Antibody variants against a bacterial 4Fe-4S ferredoxin-type protein

The site on this bacterial 4Fe-4S ferredoxin-type domain-containing protein posed a mixed chemical problem. Its short helices and loops placed hydrophobic side chains beside charged ones, so a binder had to cover the greasy surface without stranding charges away from water.

Target sequence: MGKVLRDYEVYLVYVDSDRCDSCEECVLMCPTDVFEMPHKAIPVRPQNCLGCLTCTALCKSDAIIITEI

Starting antibody Fv: VH: EVQLLESGGGLVQPGGSLRLSCAASGFTFENSNMSWVRQAPGKGLEWVSSIYADGDTIYYADSVKGRFTISRDNSKNTLYLQMNSLRAEDTAVYYCARFIQNDKYSPNPDPVWGQGTTVTVSS VL: QAVLTQPASLSASPGASASLTCTLRSGISVGRNLIYWYQQKPGSPPQYLLRYFSDSAKQQGSGVPSRFSGSKDASANAGILLISGLQSEDEADYYCMIRDDGRYVFGGGTKLTVL

Co-folded model of the target and the binder:
Amino acid sequence: MGKVLRDYEVYLVYVDSDRCDSCEECVLMCPTDVFEMPHKAIPVRPQNCLGCLTCTALCKSDAIIITEI
Amino acid sequence: EVQLLESGGGLVQPGGSLRLSCAASGFTFENSNMSWVRQAPGKGLEWVSSIYADGDTIYYADSVKGRFTISRDNSKNTLYLQMNSLRAEDTAVYYCARFIQNDKYSPNPDPVWGQGTTVTVSS
Amino acid sequence: QAVLTQPASLSASPGASASLTCTLRSGISVGRNLIYWYQQKPGSPPQYLLRYFSDSAKQQGSGVPSRFSGSKDASANAGILLISGLQSEDEADYYCMIRDDGRYVFGGGTKLTVL
């Protein structure tokens, strides 16, 4: 009956809304559905992040910061 | 079924004006960035303008800046292009397009193009 | 200097493969760009094929056969559309597109002839 402990990395997902140009590409291309829009990208499901860094590479306005914690 | 339907094209003399409309259906228009793209006869695709979902973030191609105005009416699911000071080089098929989809109720992420409306600027 | 450069034409035989390139201008990295690909047949609007950022971040258009695929050649600073098992209906114009500085930009298009 013990609880199953999962080993996994945890990521802080931060979007600088002043830098974000609302292109929506990070929302589209995130494989684990971390982001939503209405106007600026918001990391609504940061717990889904796997640390692939696709969004940081894709975001040419450099609005997204991913930090392992 | 996502659909875009352009209208308002026609024959106009240089210096004239036209207003194009694009009726959108099958997706949450108010959450979508929208674009106009044109294609002159026998030529490639040329992006004209985009308006973002916020209604305030707007981009124009240099060739049309100051003459064309993009706008949207979210209550009517309609994208507009007001074209003033038309020139012969504006002659083209004008397409309405959505290049990015972020609608949670419609999982179809594909870019969508309309059928196009023809603008002819000729003496 | 054009932002995206595509060869004007390309010919290949039925059953062979065609590799269509989309070269980004110096100063714009292919590695930072989502590359969109469209097919256009005479008298029709463009039709979406696929978009490619990386092998882990790509999306095939609905109903687009798997013989269409995307990739990148980093050393050439180019996006690539590969069409394998060429069929006569693949004869069309092909355009690449990126988003650059808030604007969308198309390549000049490649006319693919299947002989």
């Amino acid at each position: 009956m013990g609880k199953v402990l999962r080993d996994y990395e945890v990521y802080l997902v931060y979007v600088d809304s002043d830098r974000c140009d609302s292109c929506e590409e990070c929302v589209l291309m995130c494989p684990t559905d971390v982001f939503e829009m209405p106007h600026k990208a918001i990391p609504v499901r940061p717990q889904n992040c796997l640390g692939c860094l696709t969004c940081t590479a894709l975001c040419k306005s450099d609005a997204i910061i991913i930090t392992e914690i | 079924e996502v659909q875009l339907l352009e209208s308002g094209g026609g024959l106009v003399q240089p210096g004239g004006s036209l207003r194009l409309s694009c009726a959108a259906s099958g997706f949450t228009f108010e959450n979508s960035n929208m674009s106009w793209v044109r294609q002159a006869p026998g030529k490639g695709l040329e992006w004209v303008s985009s308006i973002y979902a916020d209604g305030d973030t707007i981009y124009y191609a240099d060739s049309v800046k100051g003459r064309f105005t993009i706008s949207r009416d979210n209550s009517k699911n309609t994208l507009y292009l007001q074209m003033n000071s038309l020139r012969a080089e504006d002659t083209a098929v004008y397409y309405c397009a959505r290049f990015i989809q972020n609608d949670k109720y419609s999982p179809n992420p594909d870019p969508v193009w309309g059928q196009g409306t023809t603008v002819t600027v000729s003496s | 200097q054009a932002v995206l450069t595509q060869p004007a034409s390309l010919s290949a035989s039925p059953g062979a493969s065609a590799s269509l390139t989309c070269t980004l201008r110096s100063g714009i990295s292919v590695g930072r760009n989502l590359i969109y690909w469209y097919q256009q047949k005479p008298g029709s609007p463009p039709q979406y094929l696929l978009r490619y950022f990386s092998d882990s971040a790509k999306q095939q258009g609905s109903g687009v056969p798997s013989r269409f695929s995307g990739s990148k050649d980093a050393s050439a600073n180019a996006g690539i559309l590969l069409i394998s098992g060429l069929q006569s209906e693949d004869e069309a114009d092909y355009y690449c597109m990126i988003r650059d500085d808030g604007r969308y930009v198309f390549g000049g298009g490649t006319k693919l002839t299947v002989l």

Nothing was tested at the bench: all structures and effects on binding were model predictions. Antibody residues carry H: or L: for the heavy or light chain, target residues have no prefix, and numbering is sequential along each chain. Each round was compared with the parent, the best design up to that point.

Round 1 swapped H:asparagine 33 to histidine and L:leucine 34 to glutamate, and the variant ranked far lower than the start. H:Asn33 had hydrogen-bonded to the Ser22 backbone, while L:Leu34 had rested against Glu25 and Met29. The variant could not be placed reliably. A carboxylate beside Glu25 might have been repelled, but the two swaps were not separated.

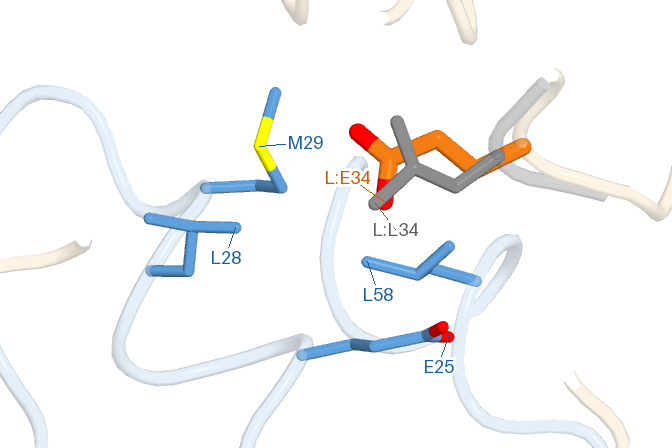
L:leucine 34 to glutamate, overlaid on the parent's pose near Glu25 and Met29, with the old side chain gray, the new one orange and target residues blue. Dashes in these pictures mark polar contacts in a single prediction; only those that persist from model to model count as bonds in the text.

Round 2 changed L:arginine 51 to serine, which was computed to be strongly unfavorable. This framework arginine had lain against Leu28, and no dependable complex emerged without it. Serine was probably too short to cover the leucine as arginine's long side chain had.

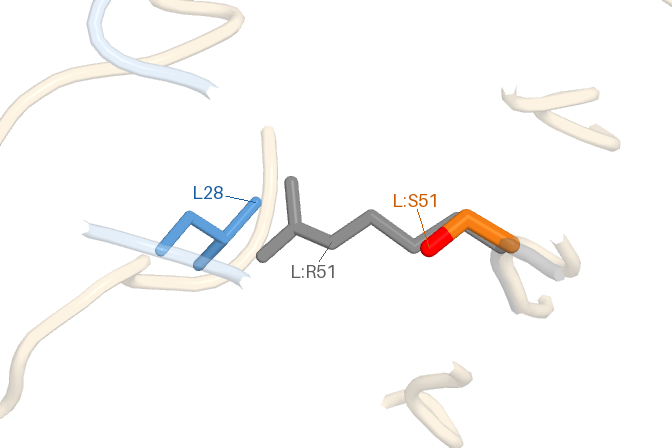
L:arginine 51 to serine, overlaid on the parent's pose beside Leu28.

In round 3, H:asparagine 102 to isoleucine underperformed badly in silico. The asparagine, in CDR-H3, had sat against Glu24, and the variant's binding mode was uncertain. A branched hydrocarbon plausibly made a poorer neighbor for that carboxylate than a polar amide.

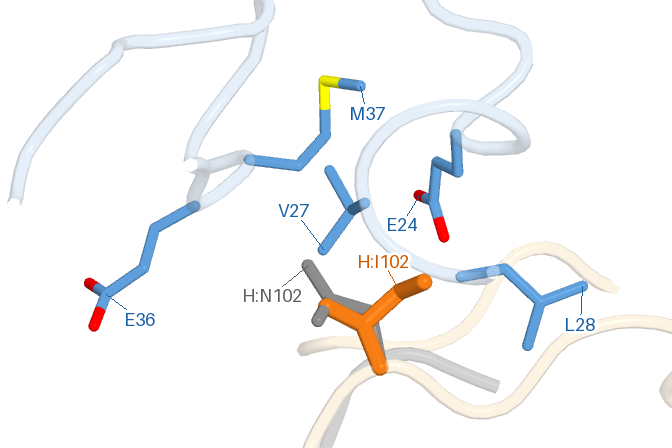
H:asparagine 102 to isoleucine, with Glu24, Val27 and Leu28.

Round 4 combined H:asparagine 33 to histidine with H:isoleucine 100 to lysine and ranked far lower. In the parent, H:Asn33 held the Ser22 backbone and H:Ile100 lay across Glu24, Glu25 and Leu28. Lysine might have seemed a match for the glutamates, yet no convincing arrangement was found. Either swap could have been responsible.

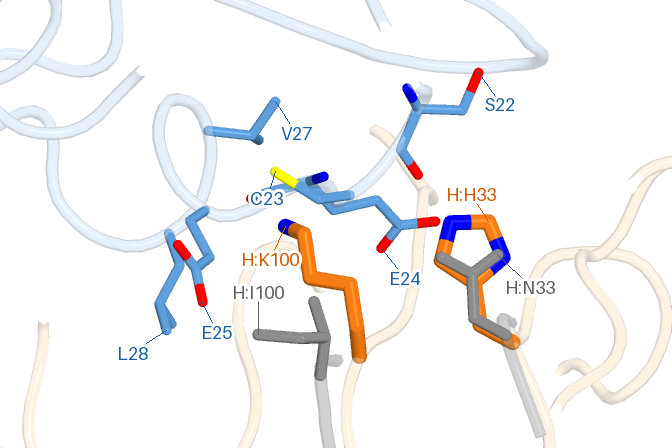
H:isoleucine 100 to lysine and H:asparagine 33 to histidine, overlaid on the parent's pose near Ser22, Glu24, Glu25 and Leu28.

Round 5 paired H:tyrosine 52 to serine with H:lysine 104 to aspartate, and the variant outperformed the parent in silico. Serine gave up the tyrosine's steady contact with Ser22. The lysine had touched Glu36 while lying near the like-charged Arg45, and aspartate traded that mismatch for one with Glu36. These local changes did not explain the gain, which may have come from new hydrogen bonds elsewhere, between H:Asp54 and His39 and between L:Tyr36 and Glu25. Both swaps were carried forward.

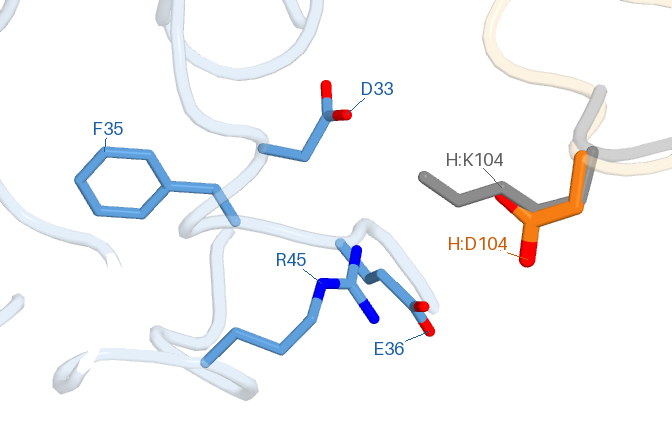
H:lysine 104 to aspartate, with Asp33, Phe35, Glu36 and Arg45.

Round 6, H:asparagine 102 to aspartate with L:leucine 34 to valine, was computed to be highly unfavorable. In the new parent, H:Asn102 hydrogen-bonded to Glu24 and touched Val27, while L:Leu34 still met Glu25 and Met29. The variant gave no trustworthy structure. Aspartate may have repelled Glu24, or valine may have fallen short of Met29.

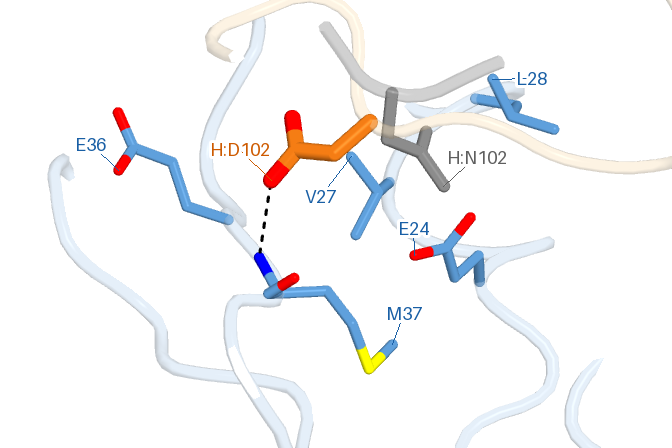
H:asparagine 102 to aspartate, with Glu24, Val27 and Leu28.

Round 7 swapped L:leucine 34 to phenylalanine alone, and it ranked far below the parent. The leucine's fit against Glu25 and Met29 gave way to an unresolved interface. Since phenylalanine is also hydrophobic, its larger, rigid ring was the likely difficulty.

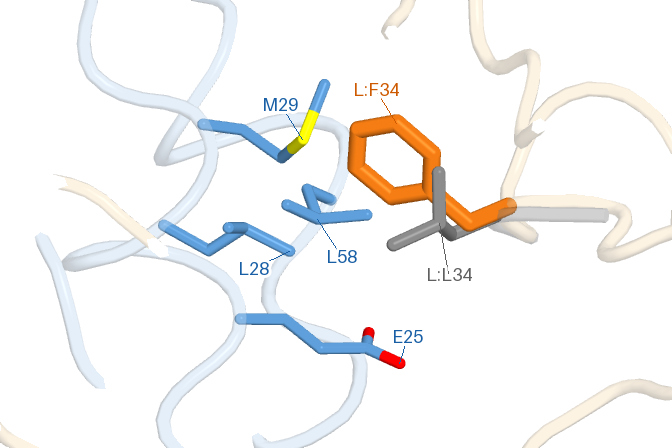
L:leucine 34 to phenylalanine, overlaid on the parent's pose near Glu25, Leu28, Met29 and Leu58.

In round 8, L:leucine 34 to histidine underperformed by a wide margin in silico. Histidine could in principle have hydrogen-bonded to Glu25, but no reliable placement was obtained. Together with round 7, this suggested that the space beside Met29 suited an aliphatic side chain better than a flat ring.

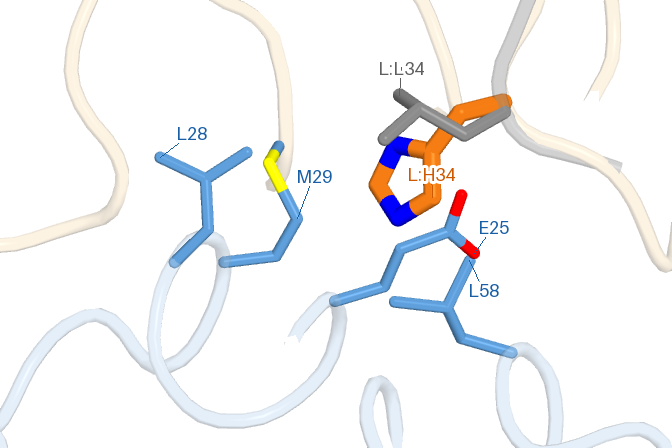
L:leucine 34 to histidine, overlaid on the parent's pose near Glu25 and Met29.

Round 9 changed L:arginine 51 to tyrosine and L:lysine 58 to alanine, a pair that ranked far lower. The arginine had covered Leu28, whereas the lysine had only grazed Met29. New contacts could not be assigned. Round 2 made the arginine the likelier cause, though the lysine swap was never tried alone.

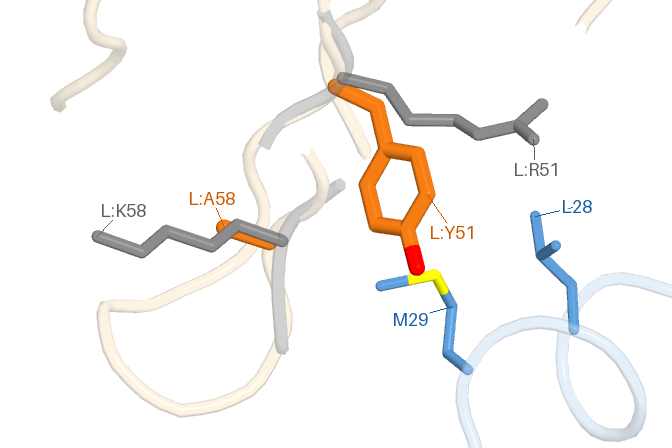
L:arginine 51 to tyrosine and L:lysine 58 to alanine, overlaid on the parent's pose beside Leu28 and Met29.

In round 10, H:aspartate 104 to tyrosine and L:asparagine 33 to arginine were together computed to be very unfavorable. The aspartate had been close to the like charge of Glu36, and L:Asn33 had leaned on Lys60 and hydrogen-bonded to it. The variant's position was left in doubt. Arginine may have replaced that bond with repulsion, although the bulky tyrosine could also have contributed.

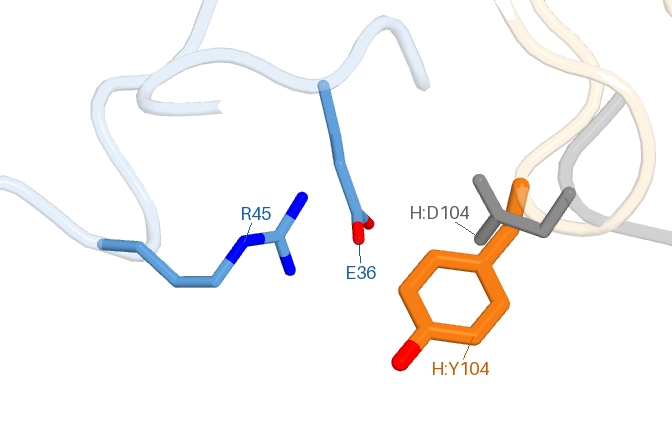
H:aspartate 104 to tyrosine, overlaid on the parent's pose near Glu36 and Arg45.

Round 11 tried H:asparagine 33 to serine with L:arginine 32 to glycine, and it underperformed severely in silico. L:Arg32 had hydrogen-bonded to the backbone of Ala57 and Cys59, lain against Ala57 and Lys60, and formed a salt bridge with Asp62. Glycine had no side chain to do this work, and serine may also have missed the Ser22 backbone bond made by H:Asn33. No credible complex was predicted.

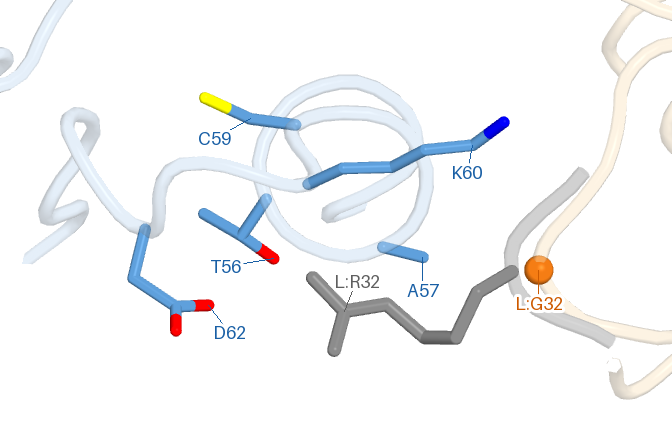
L:arginine 32 to glycine, with Thr56, Ala57, Cys59, Lys60 and Asp62.

Round 12 joined H:isoleucine 100 to threonine with H:asparagine 102 to alanine and ranked about level with the parent. Threonine lost the isoleucine's contact with Glu25 but stayed against Glu24 and hydrogen-bonded to it. Alanine gave up the asparagine's bond to Glu24, still touched that residue, and met Met37 instead of Val27. One hydrogen bond may have stood in for the other. The parent was kept.

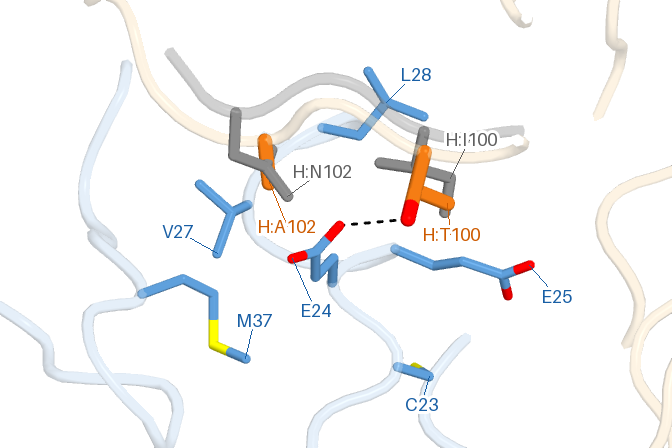
H:isoleucine 100 to threonine and H:asparagine 102 to alanine, with Glu24, Glu25, Val27 and Met37.

Round 13 joined H:isoleucine 100 to proline with H:asparagine 102 to alanine and ranked far lower. The parent's contacts around Glu24 had no reliable counterpart in the variant. Only proline in place of threonine distinguished it from round 12. Proline could not donate a replacement hydrogen bond, and it may also have distorted the loop.

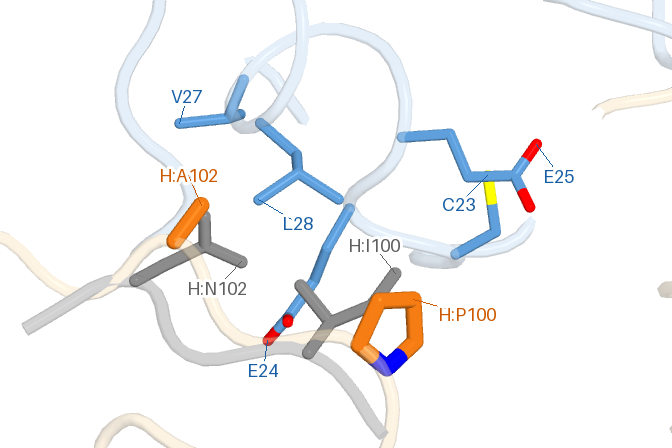
H:isoleucine 100 to proline and H:asparagine 102 to alanine, with Glu24, Glu25, Val27 and Leu28.

In round 14, H:aspartate 104 to arginine together with L:serine 56 to phenylalanine was computed to be favorable. Where aspartate had faced a like charge, arginine formed salt bridges with Asp33 and Glu36, though Arg45 remained close. L:Ser56 had only brushed Thr54, and phenylalanine made no lasting contact. The contacts pointed to the arginine, but no variant isolated it. Both swaps passed into the parent.

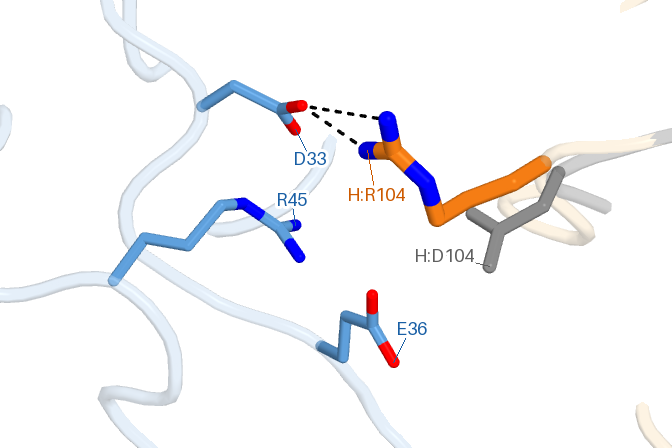
H:aspartate 104 to arginine, with Asp33, Glu36 and Arg45.

Round 15 swapped H:serine 52 to tyrosine, the starting residue, and outperformed the parent in silico. Serine had scarcely reached Ser22, whereas the ring settled against it. That packing apparently outweighed the loss of the hydrogen bond from H:Asp54 to His39, and it hinted that round 5 had gained despite its serine. This variant became the parent.

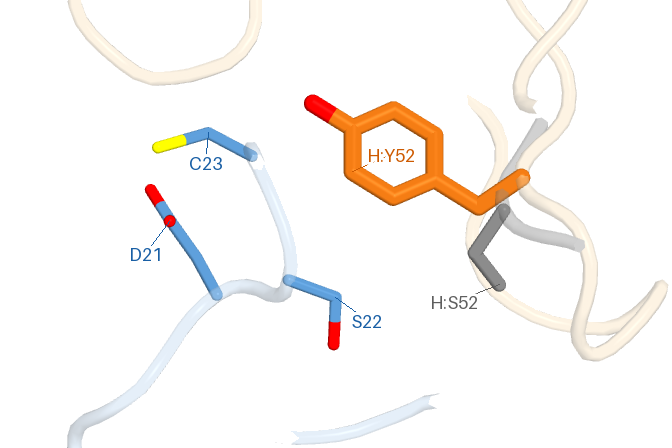
H:serine 52 to tyrosine, with Asp21, Ser22 and Cys23.

Round 16 changed H:asparagine 31 to tyrosine and H:isoleucine 100 to proline, and the result ranked far lower. The asparagine had skimmed Glu24 and Pro38, and tyrosine made fuller contact with Pro38. Proline kept the isoleucine's contact with Leu28 but not those with Glu24 and Glu25, and H:Asn102 lost its hydrogen bonds to the side chain and backbone of Glu24. As in round 13, proline seemed to disturb CDR-H3, although the tyrosine's share was unknown.

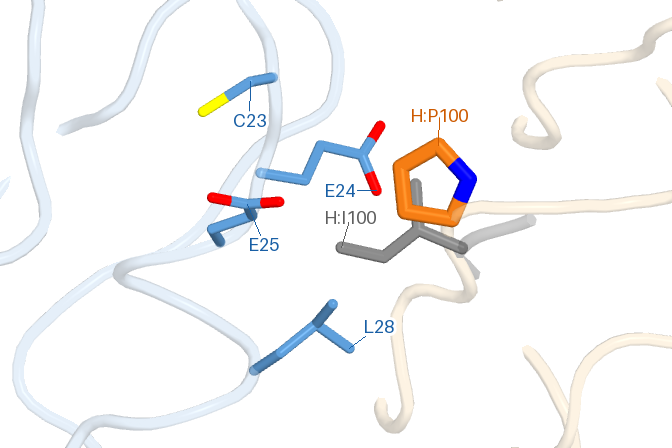
H:isoleucine 100 to proline, with Cys23, Glu24, Glu25 and Leu28.

The best design overall came from round 15. It ranked far higher than the start and had a confidently predicted interface. Its net changes were H:lysine 104 to arginine and L:serine 56 to phenylalanine.

Final sequence: VH: EVQLLESGGGLVQPGGSLRLSCAASGFTFENSNMSWVRQAPGKGLEWVSSIYADGDTIYYADSVKGRFTISRDNSKNTLYLQMNSLRAEDTAVYYCARFIQNDRYSPNPDPVWGQGTTVTVSS VL: QAVLTQPASLSASPGASASLTCTLRSGISVGRNLIYWYQQKPGSPPQYLLRYFSDFAKQQGSGVPSRFSGSKDASANAGILLISGLQSEDEADYYCMIRDDGRYVFGGGTKLTVL

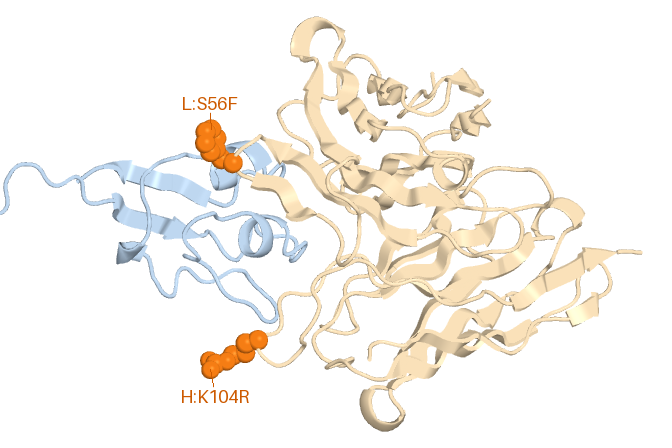
The whole final complex, with the target pale blue, the binder pale orange and the side chains that differ from the start as orange spheres.

On the light chain, the predictions favored polar partners for the target's loops: L:Arg32 for Asp62 and the nearby backbone, L:Asn33 for Lys60, and L:Arg99 for Asp21. The helices were met by aliphatic L:Leu34 at Glu25 and Met29, the long side chain of L:Arg51 at Leu28, and aromatic L:Phe53 at Thr54, Ala57 and Leu58. L:Tyr36 added a hydrogen bond to Glu25. Support for L:Arg99, L:Phe53 and L:Tyr36 came from contacts alone, since they were never varied.

On the heavy chain, the predictions favored H:Asn33 and an aromatic H:Tyr52 at Ser22, with H:Ile100 along the helix and a neutral hydrogen-bond donor such as H:Asn102 for Glu24. H:Arg104 was a more tentative preference, because it arrived with another swap and its salt bridges were not among the final model's main contacts. The clearest things to avoid were rings in place of L:Leu34, a short residue in place of L:Arg51, a branched hydrophobe in place of H:Asn102 and proline in place of H:Ile100. Paired swaps also cautioned against removing L:Arg32 or placing like charges beside Glu24, Glu25 or Lys60.